# Mutating a minibinder against a PIN domain nuclease

The target is the PIN domain nuclease of a bacterial toxin-antitoxin system.

Target sequence: MKLLLDTQAFLWMQVSPERLGPKAIRLVQDPANELLLSSASSWEIAIKYAIDKLPLPEPPSKYVPDRMASSGVTALPIAHSHALHVADLPQHHRDPFDRLIIAQARMDRLTVLTADRTFDKYDVKVRWAA

Starting binder sequence: SAARRWRKDLSERDPMFEVLLERAREEAAGKDVSGKSDQELVDDVLDSVIGKNSEDVIDDVLREYFGIDFDDQ

Structure prediction before any mutation:
């Protein structure tokens, strides 16, 4: 399946792999699954690094692509239709990065890997990271 | 020719771990964290900035990066 990682799941893979549940580990390690990271997650990481909230050992322009390559994670670009679809989402939470990830998953019929139970309130397929 | 694939049992810790741990120790200065492992300290910092428990950081993003001020209005 095509599995869209949220930002937390991606960073757990790098620094907190023990927090991934056994089902999530099987999904992420299964070569039949395509792992995707949205540009929304890259933007979130870059912004939070820039305001000194998310420290990284190197700039996000190096850290994120390097870890995507080493983890077998493919880039998912944001199309205009994804960005515009955010306006149609119900207001269950206000994290703008998550809302764009949800919009992409709905438009592209992707399954999201997340530990945030709020994602279950949207019309999107979810697999639990924890 | 198998594609690169993430594996849980890595032989080396990602350098981001040490940077997060340093941040956690700085934030804990003068606080009692004797019951927490290094991994727990790292997890606490990461949870505070990414995921469902990071709402305060979203406000910081709006103010500091985007220049939006909605608290005093």
């Amino acid at each position: 399946m095509k599995l869209l990682l949220d930002t937390q799941a991606f960073l757990w893979m790098q620094v907190s792999p023990e927090r991934l549940g056994p089902k999530a580990i099987r999904l992420v390690q299964d070569p039949a699954n395509e792992l995707l990271l949205s540009s929304a997650s890259s933007w979130e990481i870059a912004i939070k690094y820039a305001i000194d909230k998310l420290p990284l050992p190197e700039p996000p322009s190096k850290y994120v692509p390097d870890r995507m390559a080493s983890s077998g994670v493919t880039a998912l670009p944001i199309a205009h239709s994804h960005a515009l679809h955010v306006a149609d989402l119900p207001q269950h939470h206000r994290d703008p990065f998550d809302r764009l990830i949800i919009a992409q998953a709905r438009m592209d019929r992707l399954t999201v890997l997340t530990a945030d139970r709020t994602f279950d309130k949207y019309d999107v397929k979810v697999r639990w990271a924890a | 020719s198998a594609a690169r694939r993430w594996r849980k049992d890595l032989s080396e810790r990602d350098p981001m771990f040490e940077v997060l741990l340093e941040r956690a120790r700085e934030e804990a200065a003068g606080k009692d964290v004797s019951g927490k492992s290094d991994q727990e300290l790292v997890d606490d910092v990461l949870d505070s900035v990414i995921g469902k428990n990071s709402e305060d950081v979203i406000d910081d993003v709006l103010r500091e990066y985007f220049g939006i001020d909605f608290d005093d209005q």

Every structure and every effect on binding described here is computed, not measured.

## 1. Asp14→Ile + Ile50→His

Binder Asp14 hydrogen-bonds to target Tyr63 and pairs with Arg67, while binder Ile50 rests against target Thr7, Gln8, Leu11 and Glu44. What do these mutations do to predicted affinity?

They reduce it sharply, so the starting design remains the reference. His50 keeps a similar site, but Ile14 finds no lasting partner. Losing the aspartate's polar bonds is a plausible cause, though the histidine may share the blame.

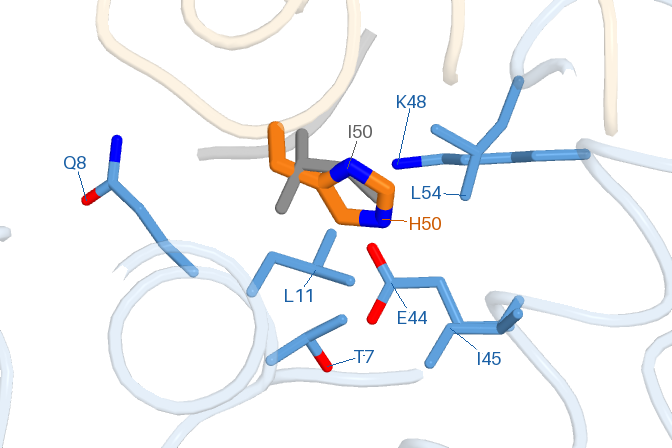
Ile50→His near target Gln8, Leu11, Glu44 and Lys48, with the old side chain gray, the new one orange and target residues blue. The close-ups each come from a single predicted structure, whose polar contacts are dashed; the discussion ignores those that don't recur across predictions.

## 2. Arg7→Tyr + Met16→Tyr

Binder Arg7 grazes target Gln29, and binder Met16 nestles among target Leu11, Val15, Leu54, Leu56, Pro57 and Tyr63. Does this candidate leave predicted binding intact?

No, it impairs it severely. Tyr7 makes no steady contact, Tyr16 loses target Leu11 and Leu54, and the binder's N-terminal loop sheds hydrogen bonds. A rigid ring may fit this hydrophobic patch less well than flexible methionine.

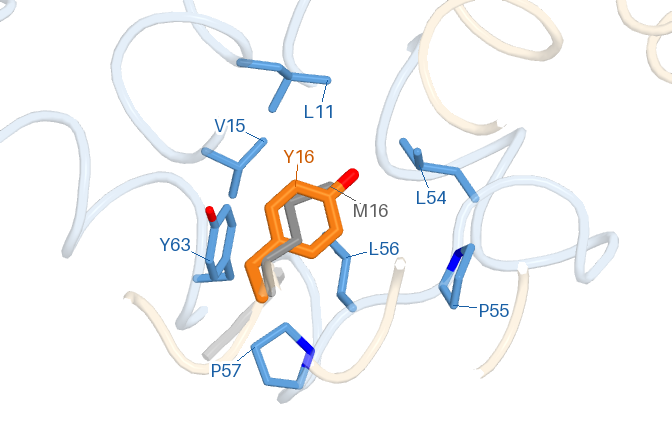
Met16→Tyr beside target Leu11, Val15, Leu56, Pro57 and Tyr63.

## 3. Ile58→Asp + Phe66→Ser

In the binder's third helix, Ile58 touches target Asp95, Pro96 and Phe97, and Phe66 touches target Trp43 and Ile47. Does this candidate qualify as an improvement?

It doesn't; predicted binding is flat, and the reference stays. Ser66 loses contact, while Asp58 forms a salt bridge with target Lys48 but sits near the like charges of Glu44 and Asp95. The bridge may offset the repulsion and lost packing.

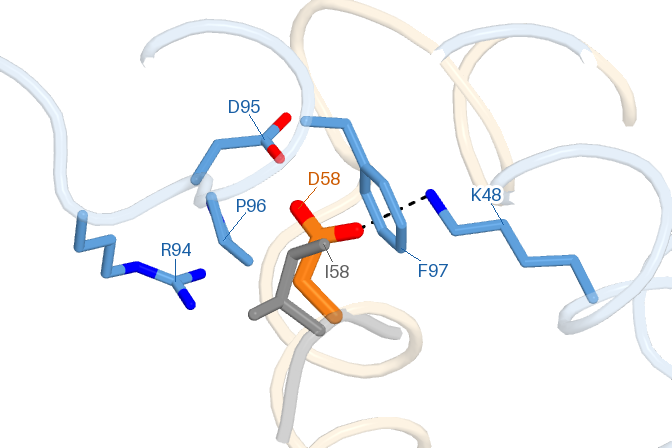
Ile58→Asp with target Lys48, Asp95, Pro96 and Phe97.

## 4. Glu55→Ile + Val61→Leu

Binder Glu55 just reaches target Arg94, and binder Val61 lies against target Ile47, Lys48 and Ile51. How is predicted binding affected?

It isn't, really, and neither mutation is kept. Ile55 settles against target Arg94 and Pro96, but Leu61 retains only target Ile51. The gains and losses in packing may cancel.

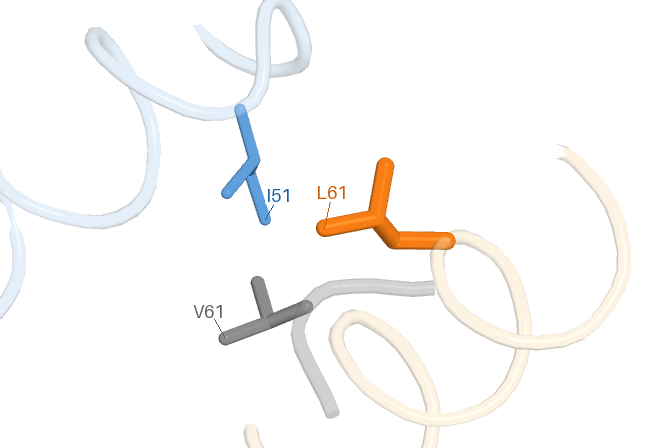
Val61→Leu beside target Ile51, with the old binder overlaid on the new pose.

## 5. Leu20→Phe + Asp47→Ile

Leu20, in the binder's first helix, leans on target Pro55; Asp47, in its second, pairs with target Arg19. Is modelled binding tighter or looser after these mutations?

Much looser. Phe20 adds contact with target Leu54, but Ile47 only brushes target Gln8. The lost salt bridge may be responsible, although the bulkier ring could also carry a cost.

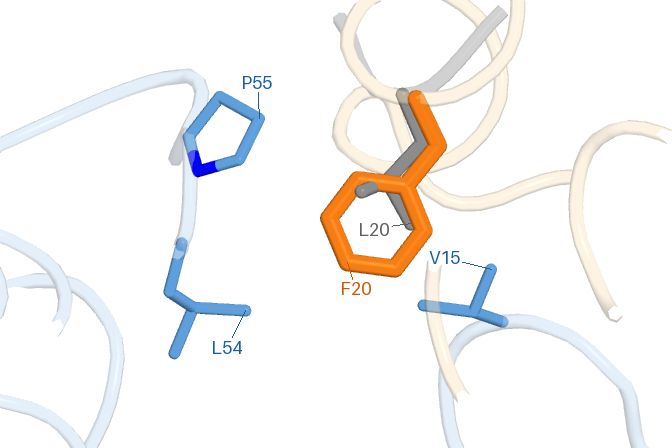
Leu20→Phe near target Val15, Leu54 and Pro55.

## 6. Ile50→Phe + Leu62→Tyr

Binder Ile50 sits against target Thr7, Gln8, Leu11 and Glu44, whereas binder Leu62 has no steady partner. What does this pair do to predicted affinity?

It raises it, and the candidate becomes the reference. Phe50 extends to target Lys48 and Leu54. Tyr62 lies against target Pro96 and hydrogen-bonds to the backbone of Arg94, which a leucine side chain cannot do. Either the wider packing or the new bond could explain the gain.

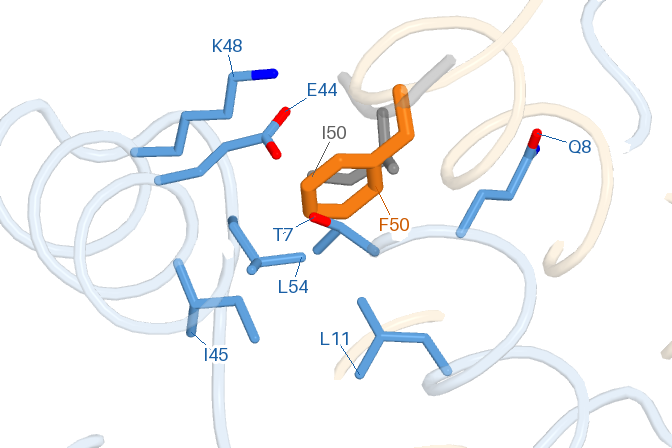
Ile50→Phe among target Gln8, Leu11, Glu44, Lys48 and Leu54.

## 7. Phe50→Thr + Ser54→Arg

Binder Phe50 covers the patch around target Leu11 and Glu44, while Ser54, in the binder's third helix, makes no lasting contact. Does predicted binding survive their replacement?

Yes, and it improves, making this the reference, with Tyr62 retained. Thr50 only skims the patch, but Arg54 forms salt bridges with target Asp95, Asp98 and Asp116. A long, positive side chain suits that acidic cluster and probably outweighs the lost packing, though the two mutations are not separated here.

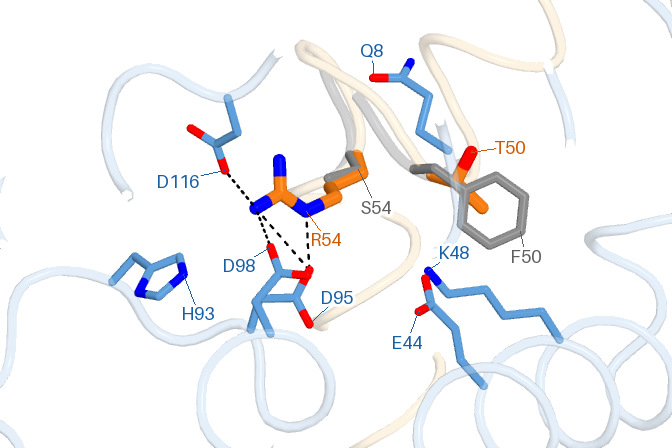
Phe50→Thr + Ser54→Arg with target Gln8, Glu44, Asp95, Asp98 and Asp116.

## 8. Ala2→Lys + Ala3→Arg

Neither alanine near the binder's N-terminus holds on to the target. If only gains in predicted binding count, does this candidate qualify?

It doesn't; the prediction is about level, and the alanines stay. Lys2 remains unengaged, and Arg3 merely grazes target Asn33, Gly72 and Thr74. Charge without a partner appears to add little.

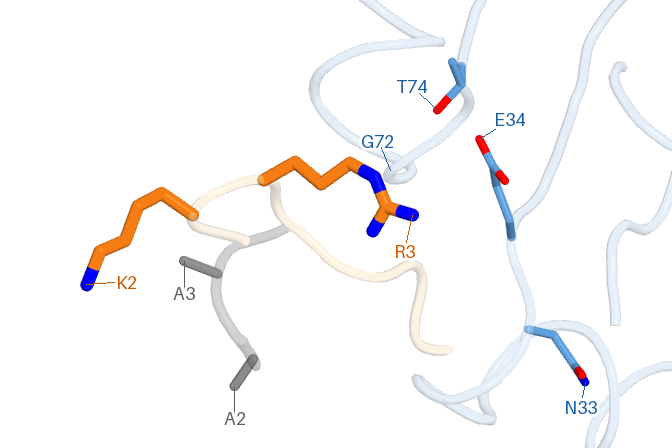
Ala2→Lys + Ala3→Arg near target Asn33, Glu34, Gly72 and Thr74, with the old binder overlaid on the new pose.

## 9. Arg23→Pro + Tyr62→Phe

Binder Arg23 engages both the charge and the backbone of target Asp52, and binder Tyr62 bonds to the backbone of target Arg94. How does computed binding respond?

Very negatively. Pro23 keeps only a faint contact with target Pro55. Phe62 still meets target Pro96 but lacks the hydroxyl for a hydrogen bond. Both polar losses may matter, as may bonds lost from the binder's N-terminal loop, and proline could also strain the first helix.

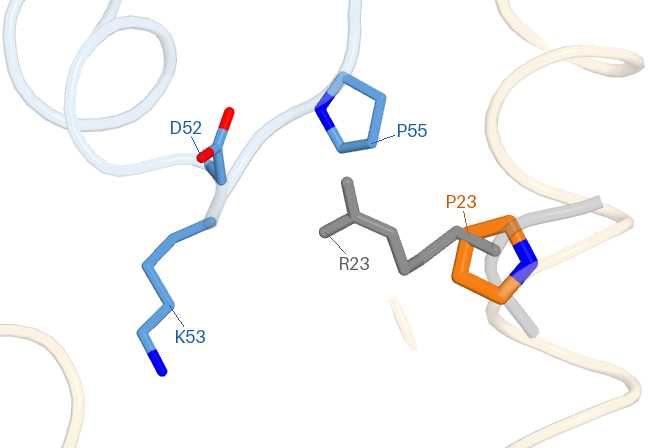
Arg23→Pro beside target Asp52, Lys53 and Pro55.

## 10. Arg5→Asn + Asp47→Phe

Binder Arg5 hydrogen-bonds to the target backbone at Val28 and Asn33; binder Asp47 bonds to target Gln8 and pairs with Arg19. Should we expect tighter or looser binding?

Looser. Asn5 disengages, and Phe47 scarcely reaches target Gln8. Binder Arg4 takes over the bonds that Arg5 made, but the loop loses other backbone bonds. That rearrangement and the missing aspartate are both plausible costs.

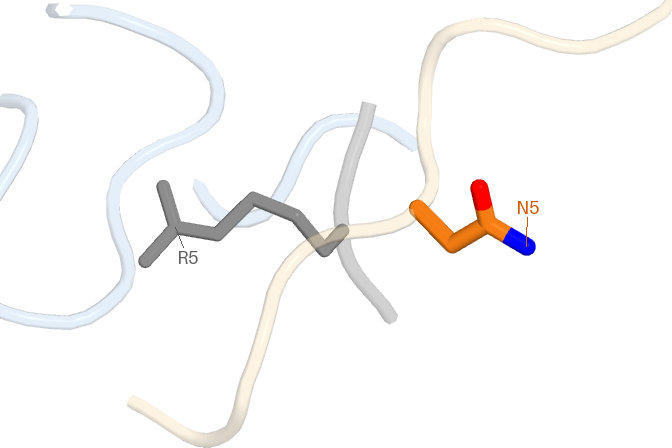
Arg5→Asn, with the old binder overlaid on the new pose and no target residue close enough to draw.

## 11. Trp6→Leu + Arg54→Ala

Binder Trp6 lies among target Met13, Pro17, Leu20, Val28 and Gln29, with hydrogen bonds to the backbones of Met13 and Ser71. Binder Arg54 engages the acidic cluster. What happens to predicted affinity?

It falls steeply. Leu6 keeps some packing but neither hydrogen bond, and Ala54 loses the cluster altogether. Each smaller side chain probably gives up a useful anchor, in unknown proportions.

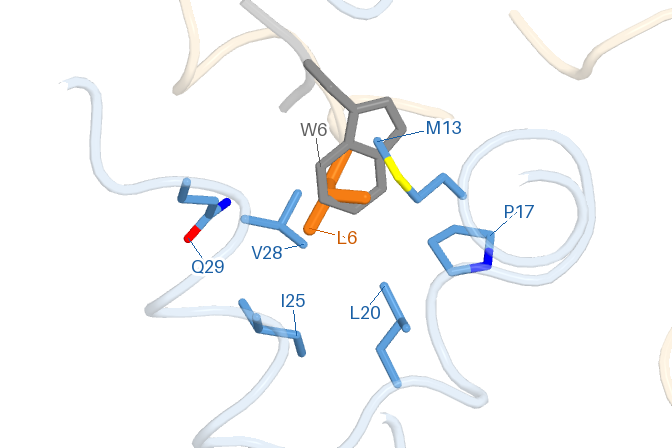
Trp6→Leu among target Met13, Ile25, Val28 and Gln29, with the old binder overlaid on the new pose.

## 12. Arg4→Ile + Asp60→Glu

Binder Arg4 shares a backbone hydrogen bond with target Gly72, and binder Asp60 pairs with target Lys53. Do these mutations leave modelled binding intact?

Yes, essentially untouched, and the reference stands. Ile4 trades the bond for contact with target Ser70. Glu60 preserves the salt bridge and also reaches target Ile51. Keeping the charge likely makes that a mild substitution.

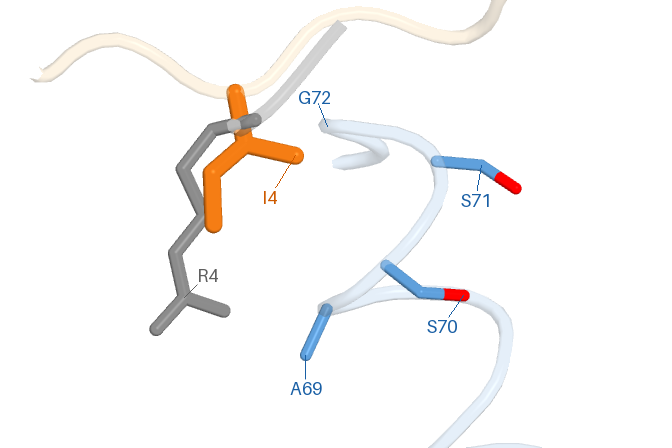
Arg4→Ile beside target Ala69, Ser70, Ser71 and Gly72.

## 13. Val49→Ile + Asp60→Ala

Binder Val49 touches target Lys48, Lys53 and Leu54, and binder Asp60 has its salt bridge to target Lys53. Does this candidate earn a place as the reference?

It doesn't; predicted binding hardly moves. Ile49 keeps much of valine's packing and its backbone bond to target Lys48. Ala60 gives up the salt bridge, which suggests that this charge pair is dispensable, unless the isoleucine compensates.

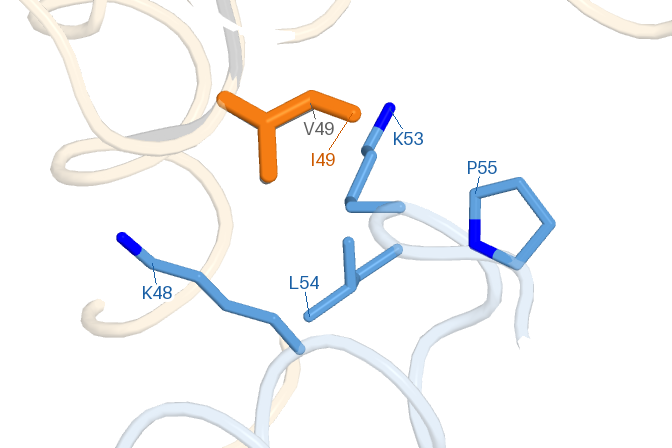
Val49→Ile near target Lys48, Lys53, Leu54 and Pro55.

## 14. Phe17→Ile + Thr50→Gly

Binder Phe17 brushes target Val15, and binder Thr50 sits lightly near target Gln8, Leu11 and Glu44. How is expected binding affected?

Negatively, by a wide margin. Ile17 rests on target Val15, and the backbone of Gly50 bonds to target Gln8, so the local contacts do not explain the drop. Glycine may destabilize the second helix, or Phe17 may support the binder's own fold.

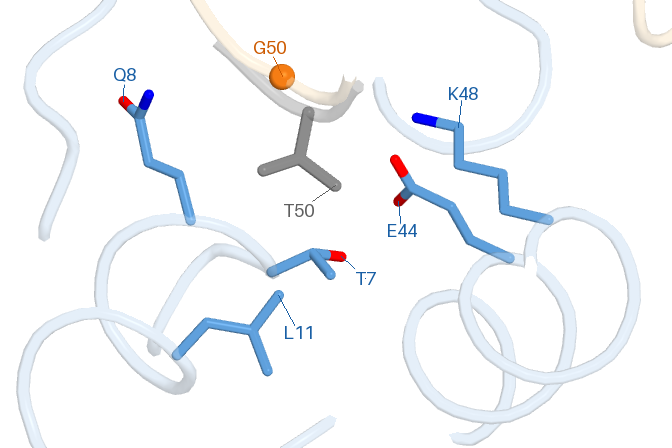
Thr50→Gly with target Thr7, Gln8, Leu11, Glu44 and Lys48.

## 15. Thr50→Ile + Tyr62→Leu

Binder Thr50 skims the patch around target Leu11, and binder Tyr62 engages target Arg94 and Pro96. Is predicted binding tighter or looser with the starting residues restored?

Looser. Ile50 fits more closely against the patch, but Leu62 only grazes target Arg94. Binder Asp43 and Asp47 also lose bonds to target Arg19 and Gln8, respectively. The result is consistent with tyrosine's contacts mattering more than bulk at position 50.

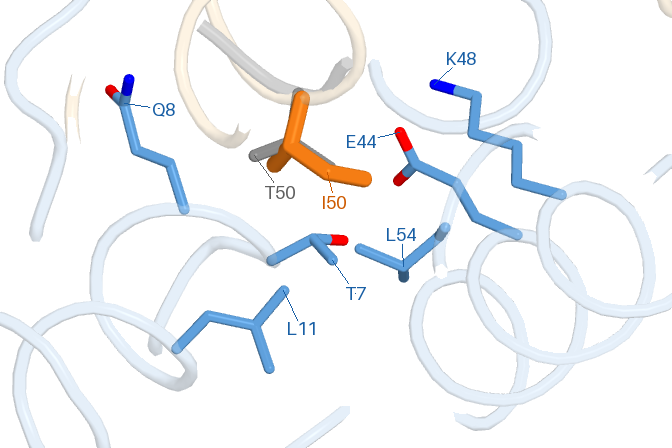
Thr50→Ile among target Thr7, Gln8, Leu11, Glu44 and Lys48.

## 16. Asp60→Tyr + Phe66→Lys

Binder Asp60 pairs with target Lys53, while binder Phe66 leans on target Trp43 and Ile47. What do these mutations do to computed affinity?

They reduce it greatly. Tyr60 touches target Ile51 and Lys53 without a salt bridge, and Lys66 has no steady partner. Candidates with Ala60 or Ser66 tolerate similar losses, so the cause may lie in the incoming residues, perhaps tyrosine's bulk or lysine's charge, or in changing both sites together.

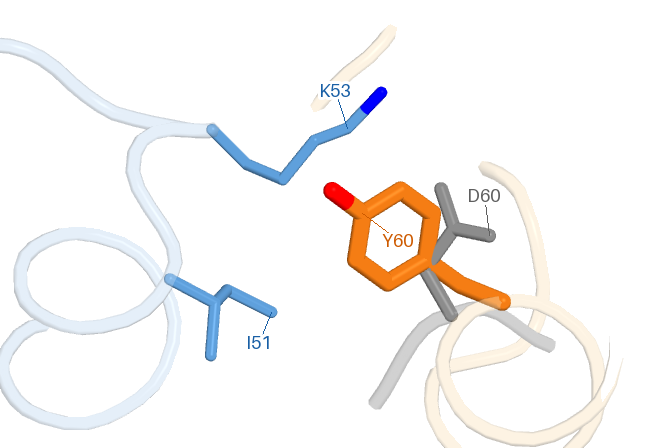
Asp60→Tyr beside target Ile51 and Lys53.

## 17. Trp6→Pro + Thr50→Phe

Binder Trp6 occupies the site around target Met13 and Val28, and binder Thr50 makes only glancing contacts near target Leu11. Does predicted binding come through intact?

No, it weakens. Phe50 regains its broad packing, but Pro6 lets go of the target, and binder Arg4 and Arg5 lose hydrogen bonds. Proline lacks both the large ring and a backbone NH, which probably loosens the loop.

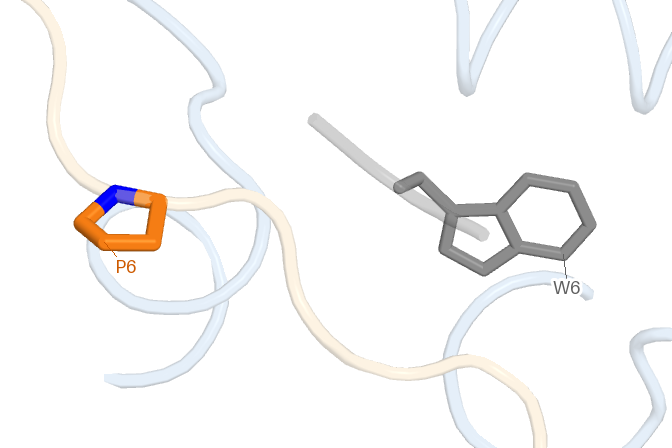
Trp6→Pro, with the old binder overlaid on the new pose and no target residue close enough to draw.

## What the predictions favor

The best design is candidate 7, which differs from the start by Ile50→Thr + Ser54→Arg + Leu62→Tyr. It is predicted to bind far better than the starting binder, and its interface is modelled with confidence.

Final binder sequence: SAARRWRKDLSERDPMFEVLLERAREEAAGKDVSGKSDQELVDDVLDSVTGKNREDVIDDVYREYFGIDFDDQ

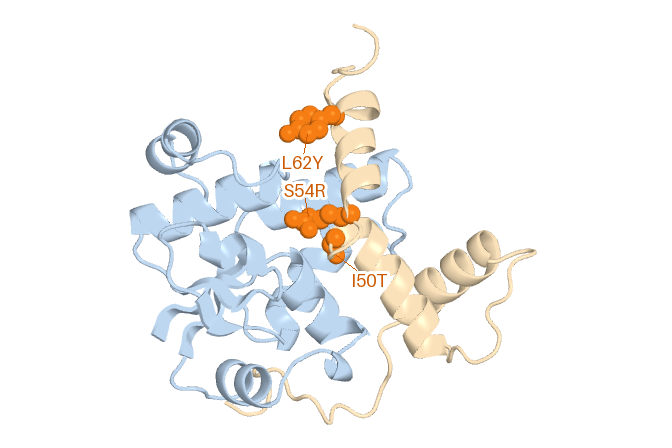
The whole final complex, with the target pale blue, the binder pale orange and side chains that differ from the start as orange spheres.

Because the mutations come in pairs, each position's role is an inference. The predictions favor a long, positive side chain at binder position 54, facing target Asp95, Asp98 and Asp116, and a tyrosine at binder position 62 that can rest on target Pro96 while bonding to the backbone of Arg94.

They also favor keeping the binder's existing anchors: large, aromatic Trp6 and hydrogen-bonding Arg5 in the loop, and flexible, hydrophobic Met16 in the first helix. Opposite charges should meet, with binder Asp14, Arg23 and Asp47 facing target Arg67, Asp52 and Arg19, respectively.

Binder positions 2 to 4, 49, 55, 58 and 61 tolerate the substitutions tried, and position 50 does not seem to need bulk. The changes to avoid are those seen in weaker candidates: proline at 6 or 23, glycine at 50, a smaller residue at 6, tyrosine at 16, nonpolar replacements for the charged anchors, and Tyr60 together with Lys66.